Client: The target is the eukaryotic peptidyl-prolyl cis-trans isomerase pin4, with this sequence: MAPKNNAKGGDKKGKGKDASEGDKGKGGGKGLKPATSINVRHILCEKFSKKEEALEKLRNGAKFDDVAREYSEDKARQGGSLGWKVRGSLNADFEKAAYELEPSTTANPKYVEVKTGFGYHIIMVEGRK

The starting design is a 63-residue minibinder: MRDELINELDHDEMDEFLALRRRIREALEEELGGPFSPAEMFAFNAWFMSFFEELRERRRRLQ

How does it sit on the target?

Consultant: The binder's first helix lies against target Asp93 and the loop running from Lys115 to Gly119. Its second helix meets that same loop, the strand residue Tyr120, and the stretch from Glu46 to Phe48. All structures and binding effects discussed here are predictions, not measurements.

Client: What does Asp3Gln do in the binder's first helix?

Consultant: Asp3 rests against target Asp93, putting two negative charges close together. With glutamine, the modelled interaction gets stronger, and this design becomes the parent sequence. The pose shifts, and Gln3 keeps the Asp93 contact while hydrogen bonding to the backbone of target Lys115. Relief of repulsion and the new bond probably both help.

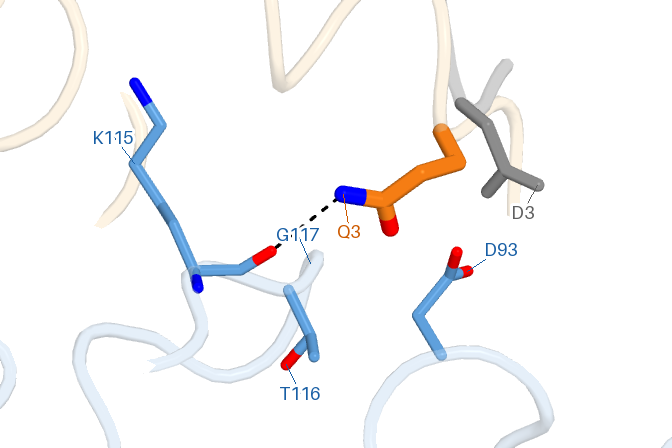
Asp3Gln, with the old side chain in gray, the new one in orange, and target Asp93, Lys115, Thr116 and Gly117 in blue. Only one of the repeated predictions is pictured each time, with dashes for its possible hydrogen bonds; the text goes by what most predictions agree on, which may be fewer bonds.

Client: And Met14Leu, in the second helix?

Consultant: Met14 lies against target Lys115, Gly119 and Tyr120. Computed binding goes up, so leucine joins the parent sequence. It keeps the Lys115 and Tyr120 contacts but no longer reaches Gly119. Elsewhere, binder Gln3 gains a hydrogen bond to target Asp93, His11 settles against Tyr120 and Leu18 against Phe118, although Ile6 loses its backbone bond to Lys115. The shorter side chain may let its neighbors fit more closely.

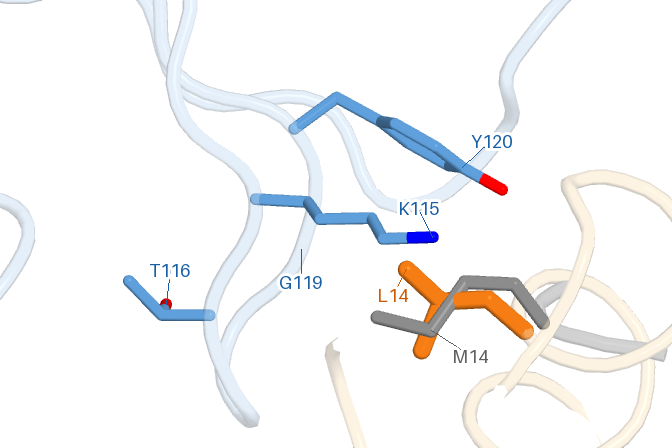
Met14Leu beside target Lys115, Thr116, Gly119 and Tyr120.

Client: What about Gln3Thr?

Consultant: Gln3 touches target Asp93 and hydrogen bonds to both it and the Lys115 backbone. The threonine design ranks worse, so glutamine stays. Thr3 still touches Asp93 but makes neither bond, probably because it is too short to bridge them.

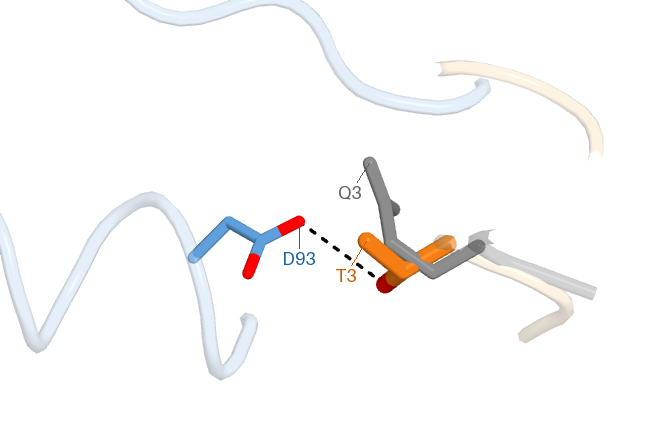
Gln3Thr next to target Asp93.

Client: How does Gln3Leu/Leu18Lys/Arg21Met fare?

Consultant: Besides the Gln3 bridge, this alters two residues of the second helix: Leu18, which contacts target Glu46, Phe118 and Gly119, and Arg21, which hydrogen bonds to the backbone of target Gly117. The calculation strongly disfavors it, and it is dropped. No reliable bound arrangement emerges. Losing hydrogen bond donors and putting a charge beside Phe118 could both hurt, but their effects cannot be separated here.

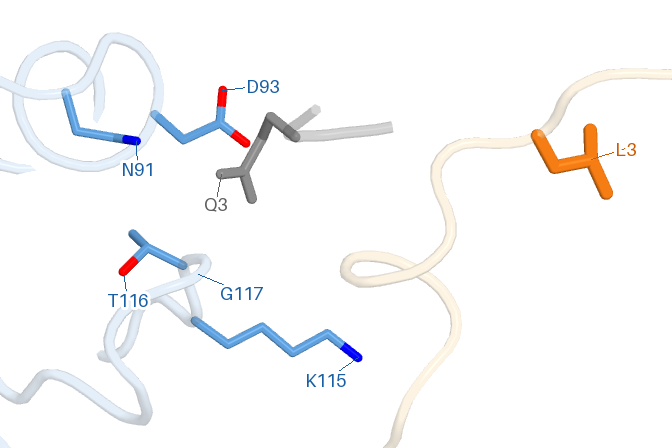
Gln3Leu overlaid on the parent pose, near target Asn91, Asp93 and Lys115.

Client: What happens with Arg21Phe alone?

Consultant: Arg21 supplies that bond to the target's Gly117 backbone. Computed binding goes down sharply, and arginine is retained. The variant cannot be placed on the target with confidence. Phenylalanine has no donor for a backbone carbonyl, so the likely cause is the missing bond, a poorly fitting ring, or both.

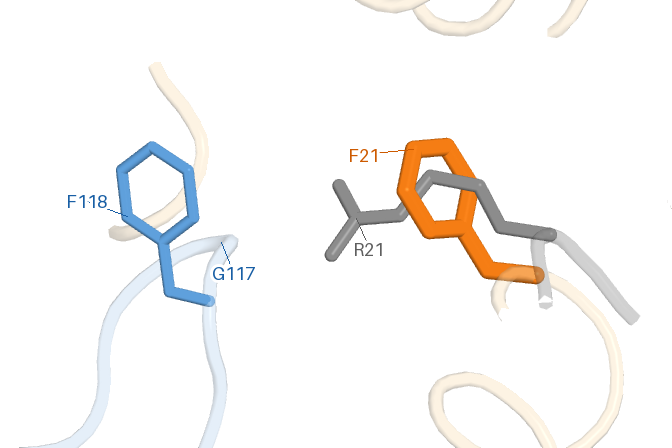
Arg21Phe overlaid on the parent pose, with target Gly117 and Phe118.

Client: And Gln3Met/Leu18Arg/Asn45Gln?

Consultant: Gln3 bridges target Asp93 and Lys115, Leu18 sits between Glu46 and the Phe118 loop, and Asn45, in the binder's third helix, only grazes Phe118. This design ranks far worse and is set aside. Its pose is too uncertain to give contacts. Methionine lacks glutamine's amide, and arginine may suit the leucine site poorly, but no single replacement can be blamed.

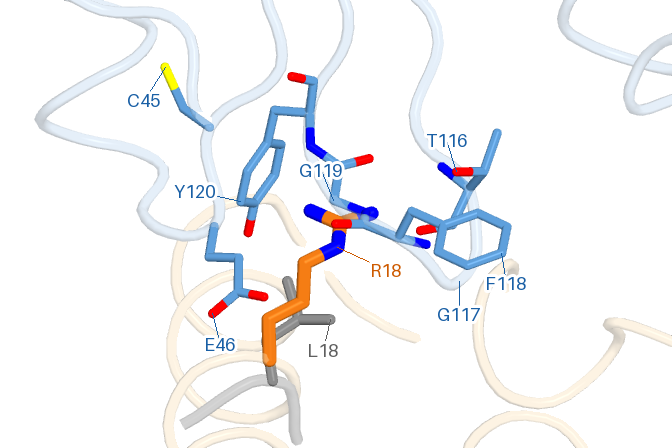
Leu18Arg overlaid on the parent pose, among target Glu46, Phe118, Gly119 and Tyr120.

Client: What does Glu31Ala do?

Consultant: Glu31 lies farther along the second helix and has no lasting contact with the target. Computed binding is essentially unchanged, and the parent sequence stands. Alanine makes no regular contact either, which probably explains the tolerance.

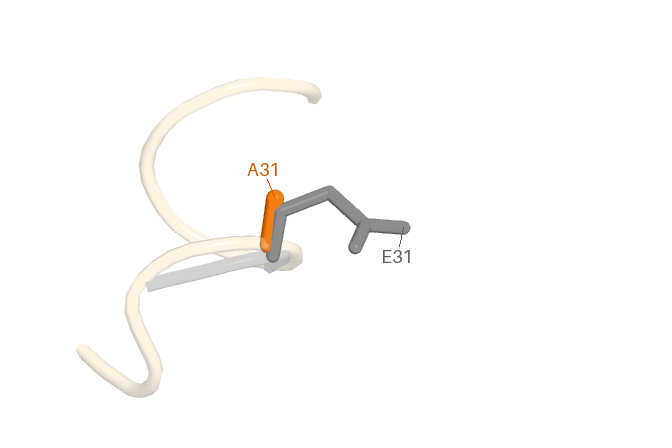
Glu31Ala, with no target residue near enough to show.

Client: How about Gln3Tyr?

Consultant: This exchanges the amide that bonds to target Asp93 and Lys115 for a phenol ring. The modelled interaction gets much weaker, so Gln3 remains. Tyrosine only brushes Asp93. Together with threonine, it suggests that being neutral and polar is insufficient here: glutamine's reach and bonding geometry seem to matter.

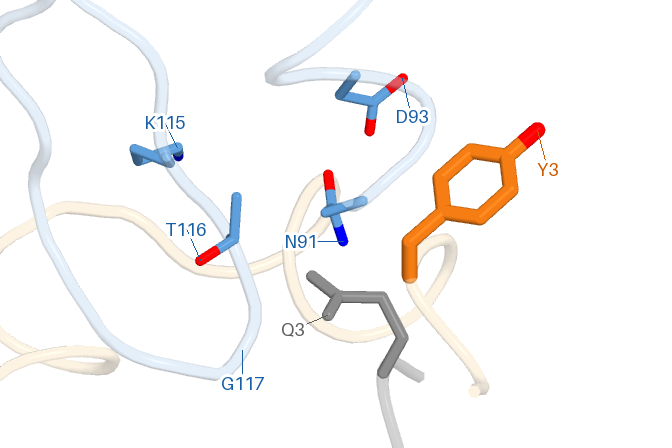
Gln3Tyr near target Asn91, Asp93 and Lys115.

Client: What about Asp15Arg, in the second helix?

Consultant: Asp15 nestles against target Lys47, Phe48 and Tyr120, hydrogen bonding to the Phe48 backbone and to Tyr120. Arginine is heavily disfavored by the calculation and is not kept. No dependable pose is found. A small carboxylate can accept bonds from a backbone NH and a tyrosine hydroxyl, whereas arginine is a long donor whose charge may also be repelled by Lys47.

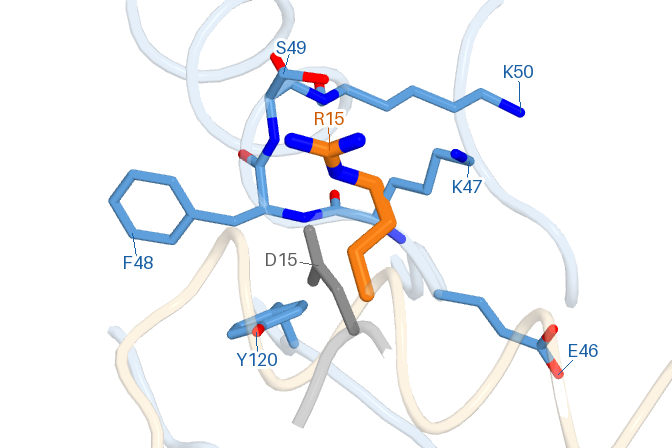
Asp15Arg overlaid on the parent pose, facing target Lys47, Phe48, Lys50 and Tyr120.

Client: And Leu18Ile?

Consultant: Leu18 touches target Glu46, Phe118 and Gly119. The design ranks about the same, and leucine stays. Isoleucine retains only the Glu46 contact, so the other two may matter little as long as a similar hydrophobic side chain fills the space.

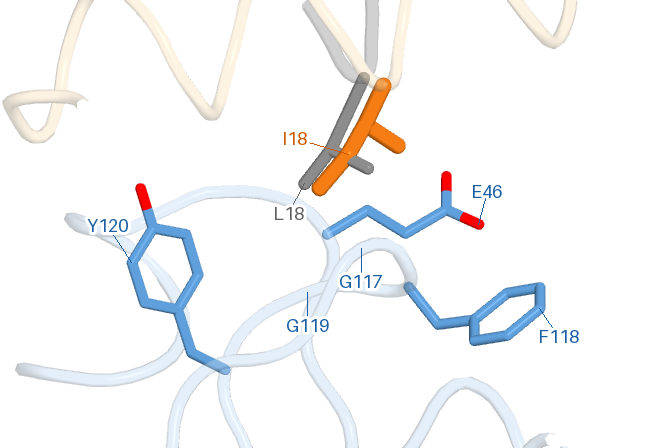
Leu18Ile beside target Glu46, Phe118 and Gly119.

Client: How does Leu9Met/Leu28Met/Glu57Arg fare?

Consultant: Leu9, in the loop after the first helix, hydrogen bonds through its backbone to target Lys115. Leu28 in the second helix and Glu57 in the third have no persistent target contact. The calculation favors this design, and all three replacements enter the parent sequence. Met9 keeps the same bond, while Met28 and Arg57 stay off the interface. The contacts do not explain the gain or show which replacement provides it.

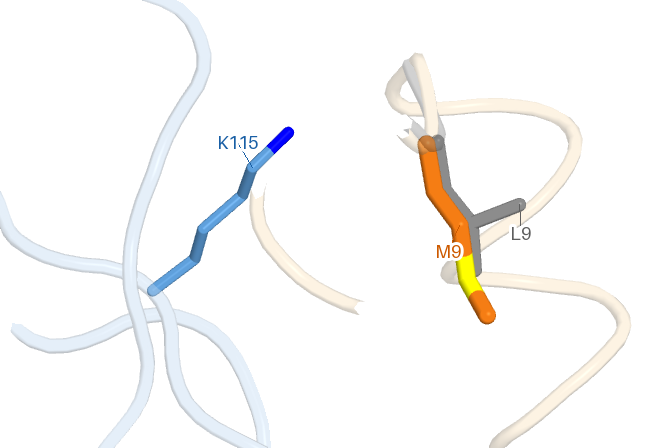
Leu9Met next to target Lys115.

Client: What does Arg23Glu do?

Consultant: Arg23 is in the second helix, without a steady partner on the target. The modelled interaction is about as strong as before, and the replacement is not adopted. Glu23 finds no partner either, so the reversed charge probably goes largely unfelt.

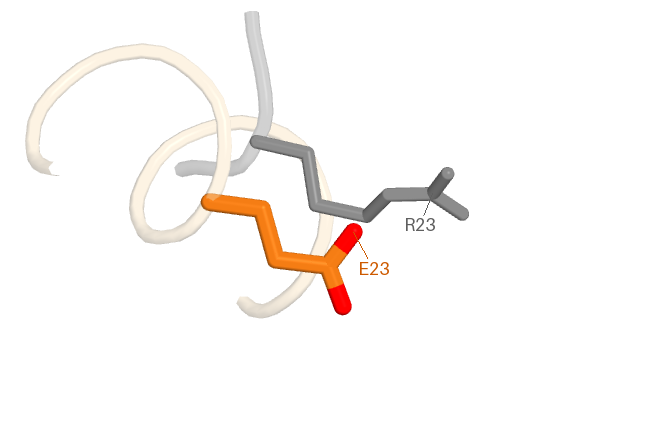
Arg23Glu, with no target residue within drawing distance.

Client: And His11Ile/Leu18Lys/Met41Gln?

Consultant: His11, in the second helix, lies against target Phe48 and Tyr120, and its backbone hydrogen bonds to Tyr120. Leu18 contacts target Glu46, Phe118 and Gly119, while Met41 in the third helix has no regular contact. Computed binding goes down steeply, leaving the parent sequence in place. There is no trustworthy pose to inspect. Every design with a positive charge at position 18 ranks far worse, which is suggestive, but each carries other replacements too.

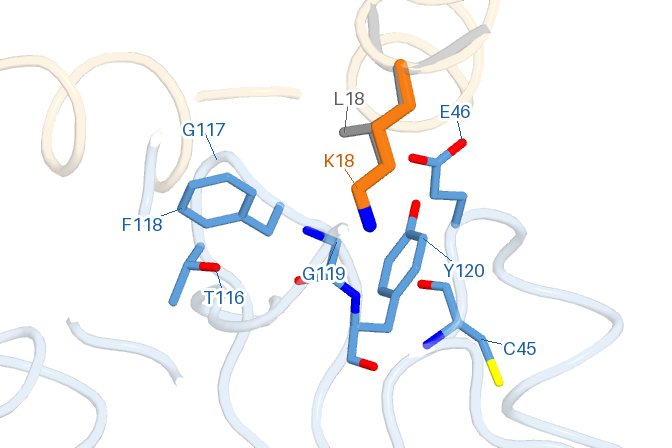
Leu18Lys overlaid on the parent pose, among target Glu46, Phe118, Gly119 and Tyr120.

Client: What about Glu31Ala/Phe48Ile/Glu54Gly?

Consultant: This Phe48 is the binder's own, in the third helix with Glu54, and none of the three residues consistently touches the target. The design ranks worse and is dropped. The new residues also stay off the interface, but binder Leu18 loses touch with target Gly119. Since Glu31Ala alone is neutral in an earlier parent sequence, suspicion falls on the other two: a smaller hydrophobic residue and a flexible glycine might loosen the fold.

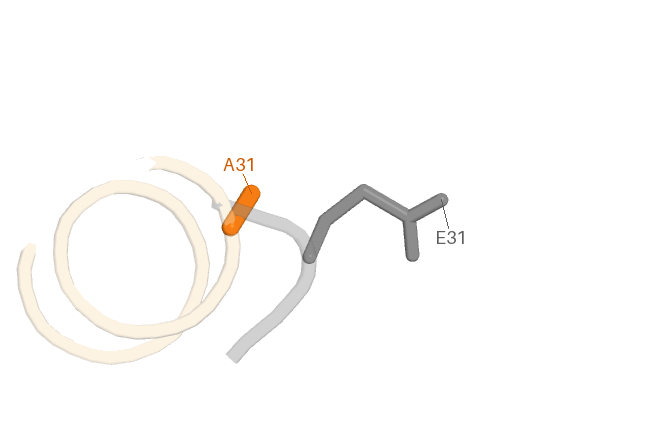
Glu31Ala from the triple replacement, with no target residue close enough to draw.

Client: How does Arg59Lys do?

Consultant: Arg59 sits late in the third helix, with no sustained target contact. The ranking hardly moves, and arginine stays. Lysine preserves the charge and likewise does not engage the target, which is consistent with that result.

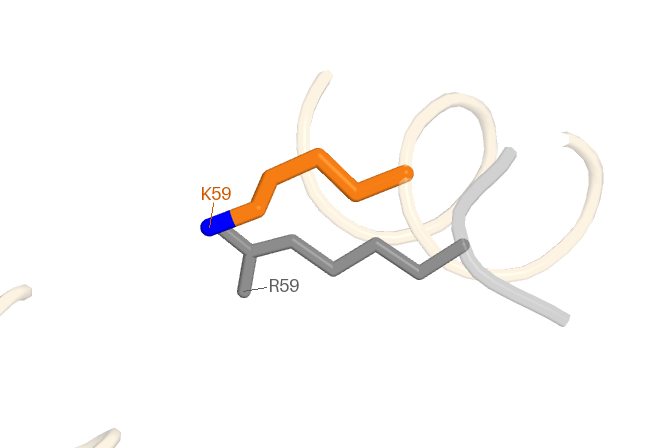
Arg59Lys, with no target residue nearby to display.

Client: And His11Phe?

Consultant: His11 rests on target Phe48 and Tyr120, with its backbone bonded to Tyr120. The modelled interaction gets weaker, so histidine is kept. Phe11 preserves all those contacts, and binder Met1 even gains one with target Gly117, so the contacts leave the decline unexplained.

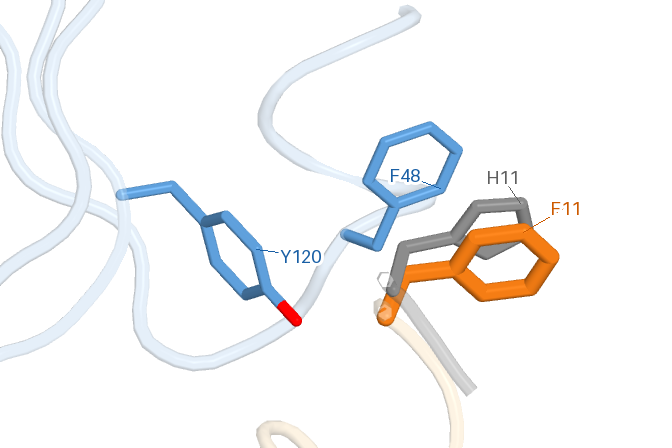
His11Phe against target Phe48 and Tyr120.

Client: Which design ranks best overall?

Consultant: The one carrying Asp3Gln/Leu9Met/Met14Leu/Leu28Met/Glu57Arg. It ranks far better than the start, and its interface is predicted with confidence. Its sequence is: MRQELINEMDHDELDEFLALRRRIREAMEEELGGPFSPAEMFAFNAWFMSFFEELRRRRRRLQ

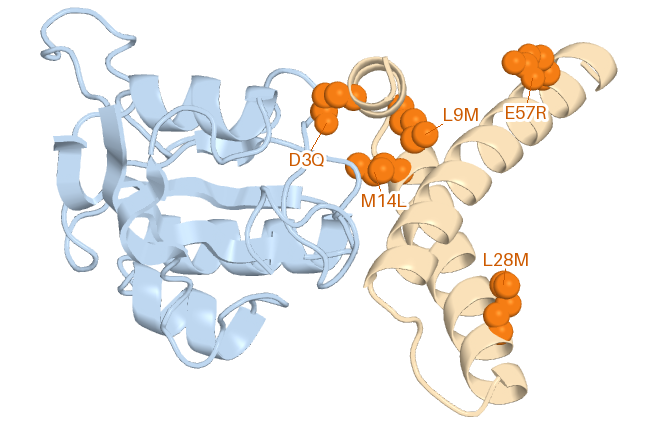
The whole final complex, with the target in pale blue, the binder in pale orange, and side chains that differ from the start as orange spheres.

Client: So what does this target want from a binder?

Consultant: The predictions favor well-placed hydrogen bonds around compact hydrophobic contacts. On the binder's first helix, they prefer glutamine at position 3, bridging target Asp93 and the Lys115 backbone. On the second, they favor histidine at 11 against target Phe48 and Tyr120, aspartate at 15 bonding to the same pair, leucine at 14 against Lys115 and Tyr120, leucine or isoleucine at 18 beside Glu46, and arginine at 21 reaching the Gly117 backbone.

In the final model, binder Ile6 also rests on the target's Lys115 loop, Asn7 hydrogen bonds to Asp93, and Arg22 forms a salt bridge with Glu46, though no replacement tests these three. Binder Met9, whose backbone bonds to target Lys115, is supported only as a group with Met28 and Arg57.

The calculation disfavors aspartate, threonine or tyrosine at binder position 3, phenylalanine at 11 or 21, and arginine at 15. Less certainly, it argues against a positive charge at 18 and against changes that could loosen the third helix. Positions 23, 31 and 59 tolerate the single replacements tried and look like the safest places to vary.